Designing a minibinder against an acyl-CoA thioester hydrolase

The surface at stake is a patch where a helix lies beside a β-strand, with a greasy pocket at one end and a few positively charged residues near the other. It belongs to an acyl-CoA thioester hydrolase from Pseudonocardiaceae, an enzyme type that cuts the thioester bond between an acyl group and coenzyme A. The binder is a 69-residue minibinder that covers the patch with one strand, one helix and the loops at its two ends. Structures and outcomes alike are computed: they are presumably sensible guesses from a structure prediction model, and nothing here has been measured.

Target sequence: MGVSTRIEVRGYELDSLGHVNHAVYHQYGEVARMKAFAVAGCDWDELMRRRIGPVLLSTTVNFRAELRGGDVVDVSCAAKFGTGKTFTLEQQIVKVDGTVSAEMYGVFGVMDLDARKLFADPRATLESAGLDMGVLLDG
Starting binder sequence: SDDYDDYDDPDASRIRIRVNVDDEETAIRFAESLVDYYRRRGYPATYSYTFNDEGPFAYVYVPGRDLFI

In the starting model, the binder's first strand pairs backbone to backbone with target residues L57 and T59. Its first helix lies over H22, A23 and H26, and its last residue, I69, sits among F37, W44, P54 and F108. Each candidate below changes the parent, meaning the best design so far.

Does the trio R16K, F30M and R41Q confer improved recognition of the target? In the parent, R16 on the first strand bonds through its backbone to T59, F30 on the helix rests on H22, and R41 at the helix's far end forms a salt bridge with E30. No; predicted recognition is unaffected, and the parent stays. K16 keeps the backbone bond, M30 touches H22 and F63, and Q41 has no lasting contact. The strand pairing probably survives because it doesn't depend on the side chain.

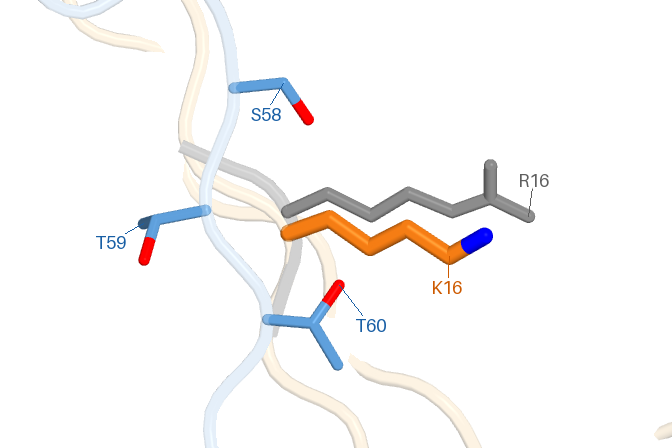
Close-up of R16K near target residues S58, T59 and T60, with the old side chain in gray, the new one in orange and the target in blue. In every panel, a dashed line is a polar contact in that particular model; the discussion ignores those that don't recur across predictions.

Assuming a D9S variant were built, would it beat the parent at binding the target? D9 sits in the N-terminal loop and has no lasting contact with the target. Probably not; the two are predicted to be even, and the parent stays. S9 touches nothing either, which likely explains the tie.

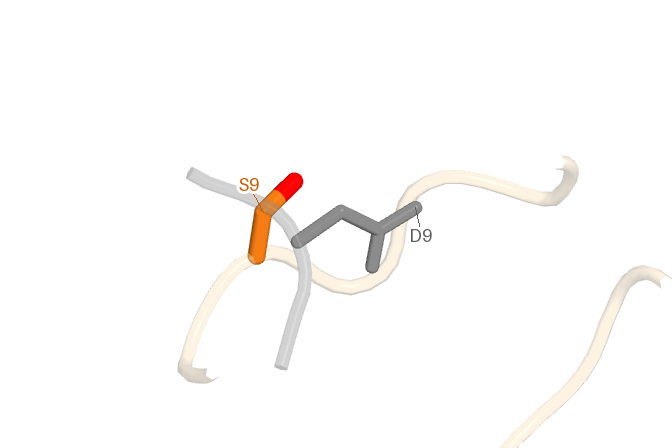
Close-up of D9S, with no target residue close enough to be drawn.

Up, down or flat: how does Y37F affect binding? Y37, on the binder's helix, lies against A23 and Q27 and hydrogen-bonds to E30. Flat, by prediction, so the parent keeps its tyrosine. F37 gives up the hydrogen bond but still covers A23 and Q27, and adds H26. The ring's contacts probably matter more here than the hydroxyl.

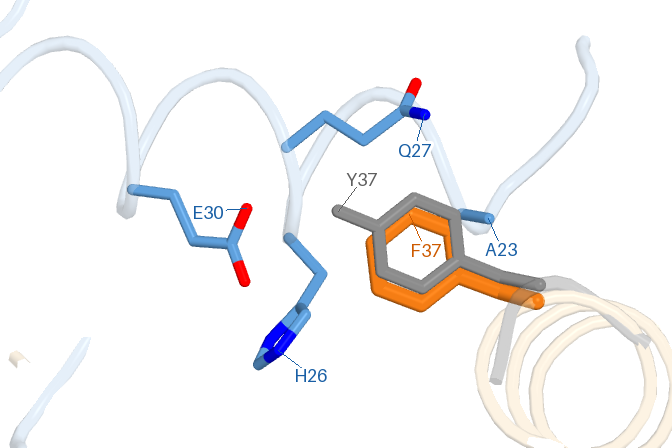
Close-up of Y37F beside target residues A23, H26, Q27 and E30.

Would a variant with V19S, R65M and F68H be a stronger or a weaker candidate? V19, on the first strand, only grazes V61. In the C-terminal loop, R65 sits near R116, a like charge, and F68 brushes P54, V55 and L56. Neither; it is predicted to be equivalent, and none of the three is kept. S19 and M65 make no lasting contact, while H68 lies on L56 and bonds through its backbone to P54 and L56. Small gains and losses may simply cancel.

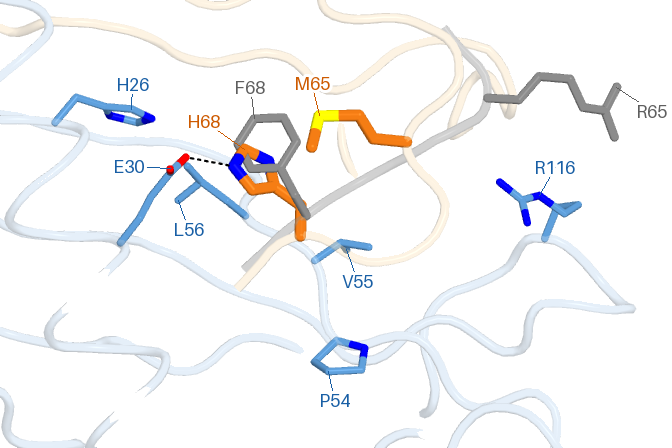
Close-up of F68H and R65M, with target residues H26, E30, P54, V55, L56 and R116.

Does F68L, tried alone, confer improved recognition? The phenylalanine being replaced is the same one that brushes P54, V55 and L56. No; recognition is predicted to be unchanged, and F68 remains. L68 settles on G53 instead. One greasy side chain has replaced another, so a tie is unsurprising.

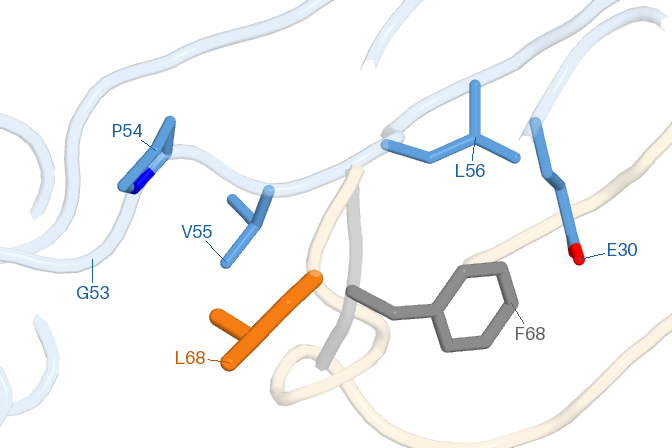
Close-up of F68L near target residues E30, G53, P54, V55 and L56.

Suppose D11W and L34W were built together: would the pair beat the parent? D11, in the N-terminal loop, touches nothing steadily, while L34 on the helix nestles against A23 and H26. Probably not; they are predicted to be even, and the parent stands. W11 now covers M111 and R116, and W34 adds V61 and a hydrogen bond to the backbone of H22. The contacts don't explain why so much extra surface brings no predicted gain.

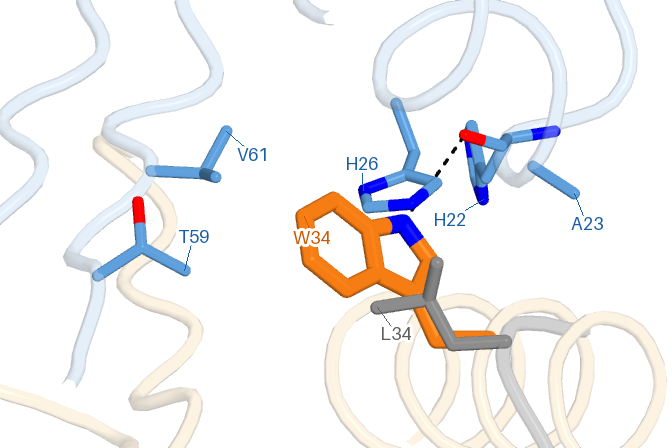
Close-up of L34W with target residues H22, A23, H26, T59 and V61.

Up, down or flat for L34N with R65Y? L34 is still the helix residue against A23 and H26, and R65 the loop residue near R116. Down, by prediction, and the parent is unchanged. The model doesn't place either new side chain reliably, so its contacts can't be read. Polar asparagine is probably a poor stand-in for leucine, though R65Y may share the blame.

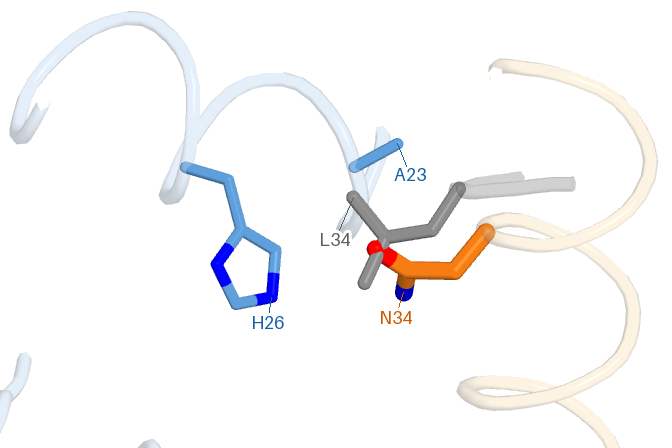
Close-up of L34N near target residues A23 and H26.

Is T26I a stronger or a weaker candidate? T26 lies near the start of the helix and makes only slight contact with H22 and F63. Stronger, it is predicted, and T26I is carried forward. I26 now rests firmly on F63. A purely greasy side chain probably suits that aromatic neighbor better than one bearing a hydroxyl.

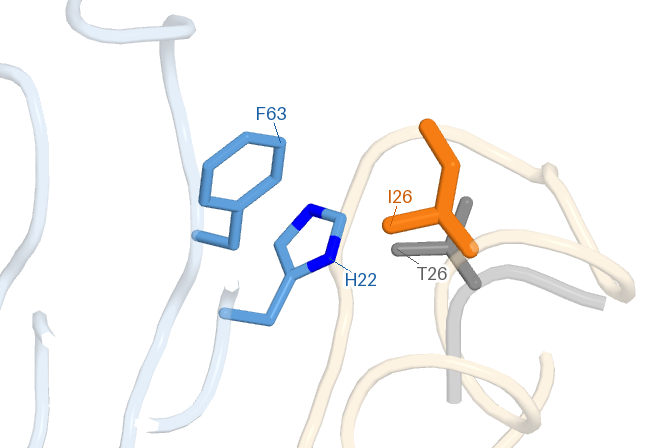
Close-up of T26I beside target residues H22 and F63.

Does I69E improve recognition? I69, the last residue, fills the pocket formed by F37, W44, P54 and F108, and its backbone bonds to P54. No; recognition is predicted to worsen, and the isoleucine stays. E69 leaves all of that behind and only skims E30, while neighboring D66 loses its salt bridge with R116. A negative charge is likely unwelcome in so greasy a pocket.

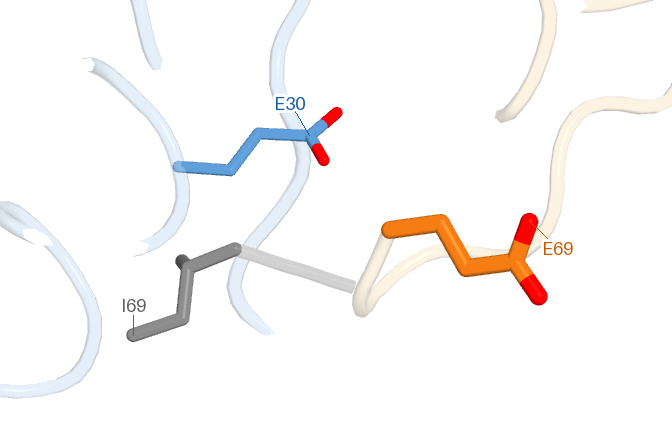
Close-up of I69E near target residue E30, with the old binder laid onto the new pose.

Would an A12L variant, if built, beat the parent? A12 sits in the loop just before the first strand, without a lasting contact. Most likely yes, by prediction, and A12L joins T26I in the parent. L12 reaches M111 and L118, though Y7 lets go of L57 and L118. The larger greasy side chain probably covers surface that alanine is too short to reach.

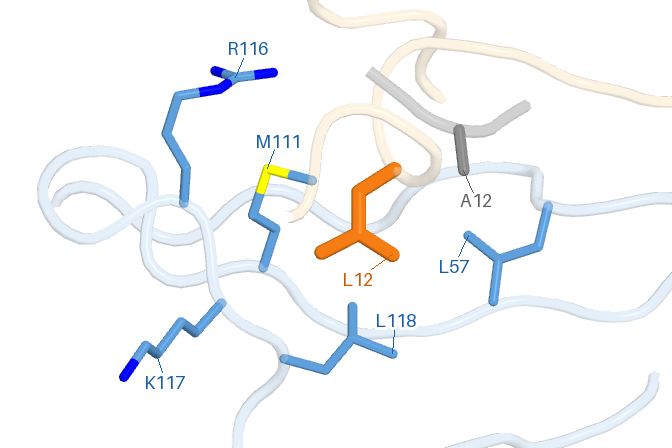
Close-up of A12L with target residues L57, M111, R116, K117 and L118.

Up, down or flat: what do Y7L, I15L and I69L do together? Y7, in the N-terminal loop, only grazes K117. I15, on the first strand, covers L56 and L57, and I69 fills the pocket, where it also touches R33 and L89. Up, by prediction, and all three are carried forward. L7 touches nothing steadily, L15 covers L56 and S58, and L69 keeps the pocket's core while trading R33 and L89 for M34. Leucine is as greasy as isoleucine but branches differently, which may improve the fit; which replacement matters most is unknown.

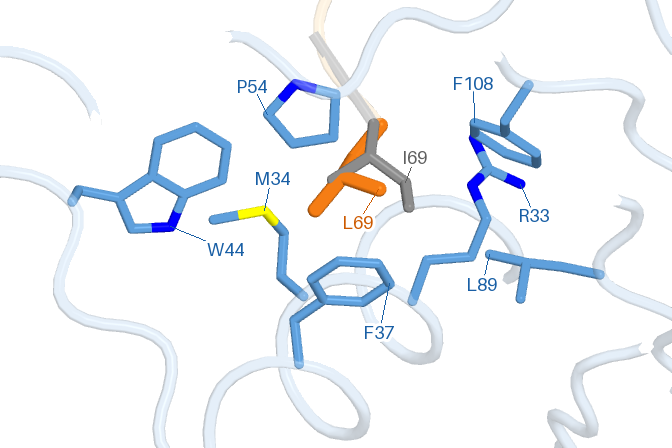
Close-up of I69L among target residues R33, M34, F37, W44, P54, L89 and F108.

Is the parent with F30M and R65E a stronger or a weaker candidate? F30, on the helix, now covers H22, Y25, V61 and F63, and R65 still sits near R116. Weaker, and by a large predicted margin, so neither is kept. M30 holds only H22 and F63, and E65 makes no lasting contact. Losing the aromatic ring may hurt, but the contacts don't settle how much each replacement contributes.

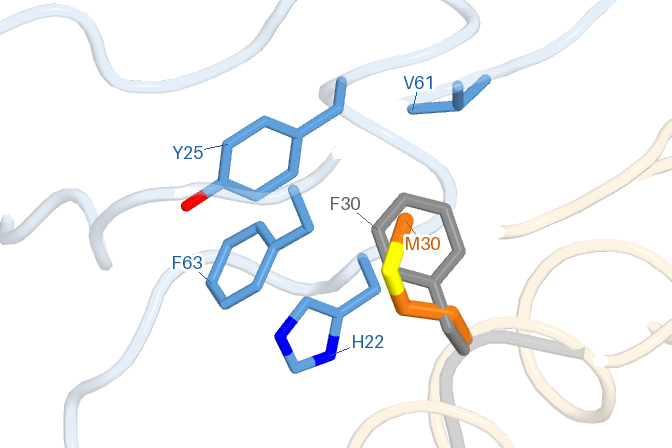
Close-up of F30M with target residues H22, Y25, V61 and F63.

Does F30W with D66E confer improved recognition? F30 has the contacts just described, and D66, in the C-terminal loop, forms a salt bridge with R116. No; recognition is predicted to worsen, and the parent stays. W30 touches the same four residues, but E66 loses the salt bridge and L69 loses its backbone bond to P54. The missing charge pairing is a plausible cause, though the two replacements can't be separated.

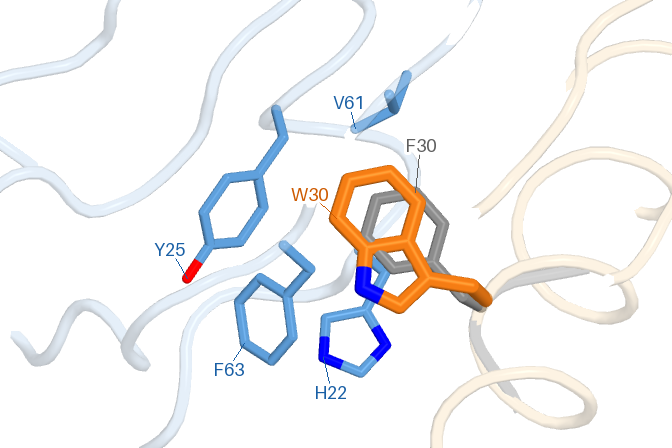
Close-up of F30W with target residues H22, Y25, V61 and F63.

Would L12A, which undoes an earlier replacement, beat the parent if built? L12 rests on M111 and L118. Probably not; it is predicted to fall short, and leucine stays. A12 touches nothing steadily, even though Y4 and L7 pick up contacts nearby. As before, alanine is probably too small for this spot.

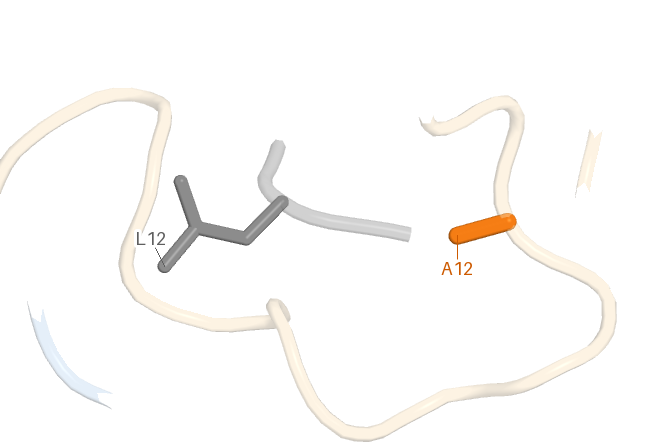
Close-up of L12A, with the old binder laid onto the new pose and no target residue close enough to be drawn.

Up, down or flat for Y37M with T50D? Y37 covers A23 and Q27 and bonds to E30, while T50, on the second strand, is clear of the target. Up, by prediction, and both are carried forward. M37 keeps A23 and Q27 without the bond to E30, and D50 touches nothing. A flexible, greasy side chain seems to suit this spot, but T50D may contribute in a way the contacts don't show.

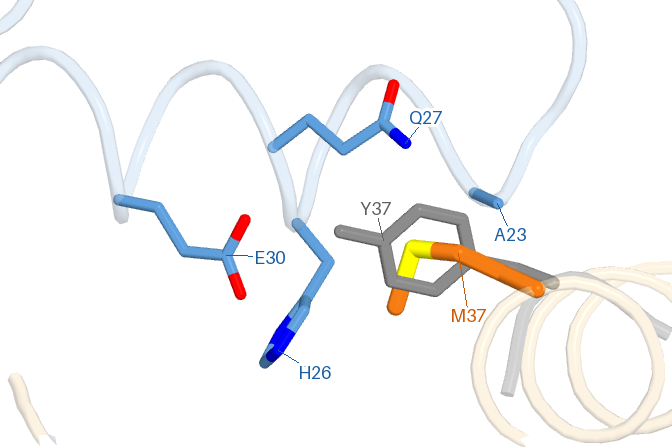
Close-up of Y37M beside target residues A23, H26, Q27 and E30.

Is D9S, now tried in this newer parent, a stronger or a weaker candidate? D9 here just grazes K85. Weaker, and by a large predicted margin, so the aspartate stays. S9 actually gains a hydrogen bond to the backbone of R116, while P10 loses L57 and N20 loses a backbone bond with F63. Giving up a negative charge near lysine may cost something, but the contacts don't account for so large a drop.

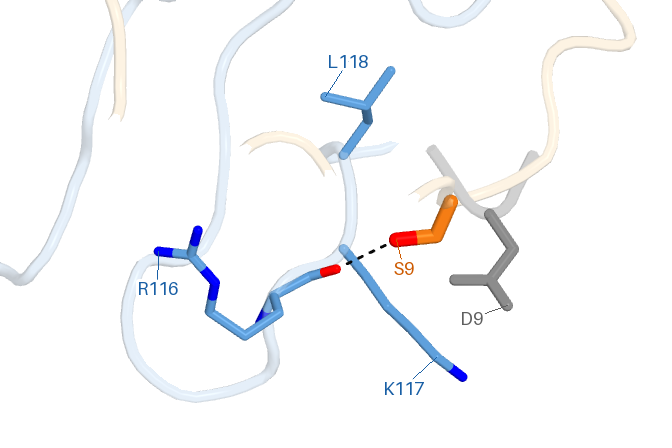
Close-up of D9S with target residues R116, K117 and L118, and the old binder laid onto the new pose.

Does L34Y confer improved recognition? L34 still lies against A23 and H26. No; recognition is predicted to be far worse, and the leucine remains. Y34 touches the same two residues, and the only nearby loss is F68's contact with M48. The contacts don't explain the size of the fall.

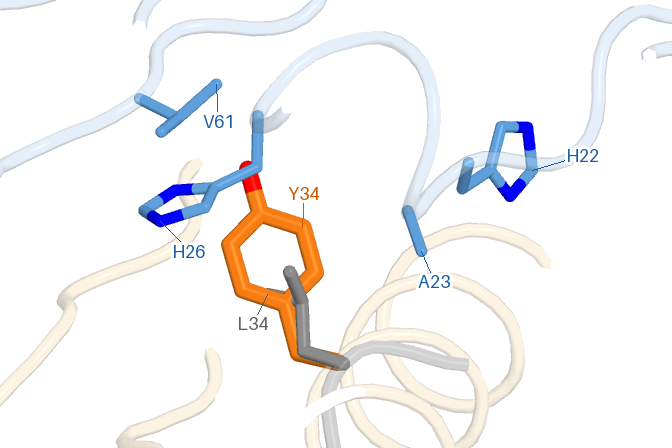
Close-up of L34Y with target residues H22, A23, H26 and V61.

The best design is therefore the parent carrying T26I, A12L, Y7L, I15L, I69L, Y37M and T50D. It is predicted to bind far better than the start, in a confidently modelled pose.

Final binder sequence: SDDYDDLDDPDLSRLRIRVNVDDEEIAIRFAESLVDMYRRRGYPATYSYDFNDEGPFAYVYVPGRDLFL

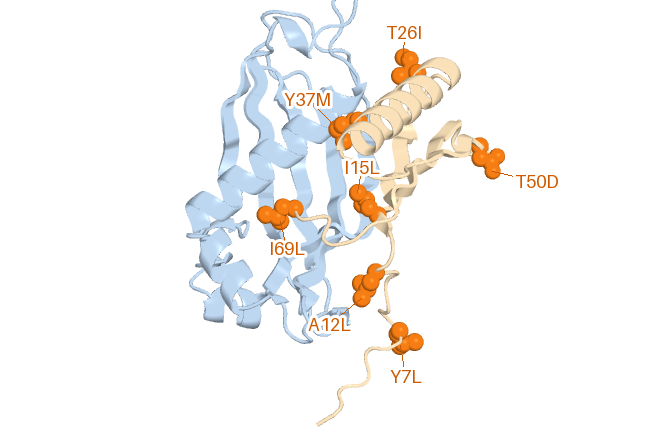
The whole final complex, with the target in pale blue, the binder in pale orange and the side chains that differ from the start as orange spheres.

What does this target want from a binder? The predictions favor a greasy side chain at the C-terminus, where L69 fills the pocket of F37, W44, P54 and F108; isoleucine also fits, but glutamate does not. They favor leucine at position 12, against M111 and L118, a preference that holds in both directions of the swap. They favor isoleucine at 26, against F63.

Along the helix, keep L34 over A23 and H26: tyrosine is predicted to be much worse, asparagine looks poor alongside R65Y, and tryptophan gains nothing alongside D11W. F30 is the safer choice over H22 and F63, though its replacements were never tried alone. Position 37 needs contact with A23 and Q27 more than a bond to E30, and methionine looks good there, with the doubt that T50D came along.

The first strand's backbone pairing with L57, T59, V61 and F63 runs through the middle of the interface and is worth protecting. Around it, acidic residues suit the target's positive patch: D5 pairs with K85 and D66 with R116. D9 is best left alone, since its replacement is harmless in the starting design but costly in the later one. Above all, avoid putting charge in the greasy pocket, and don't assume that more contacts mean better predicted binding.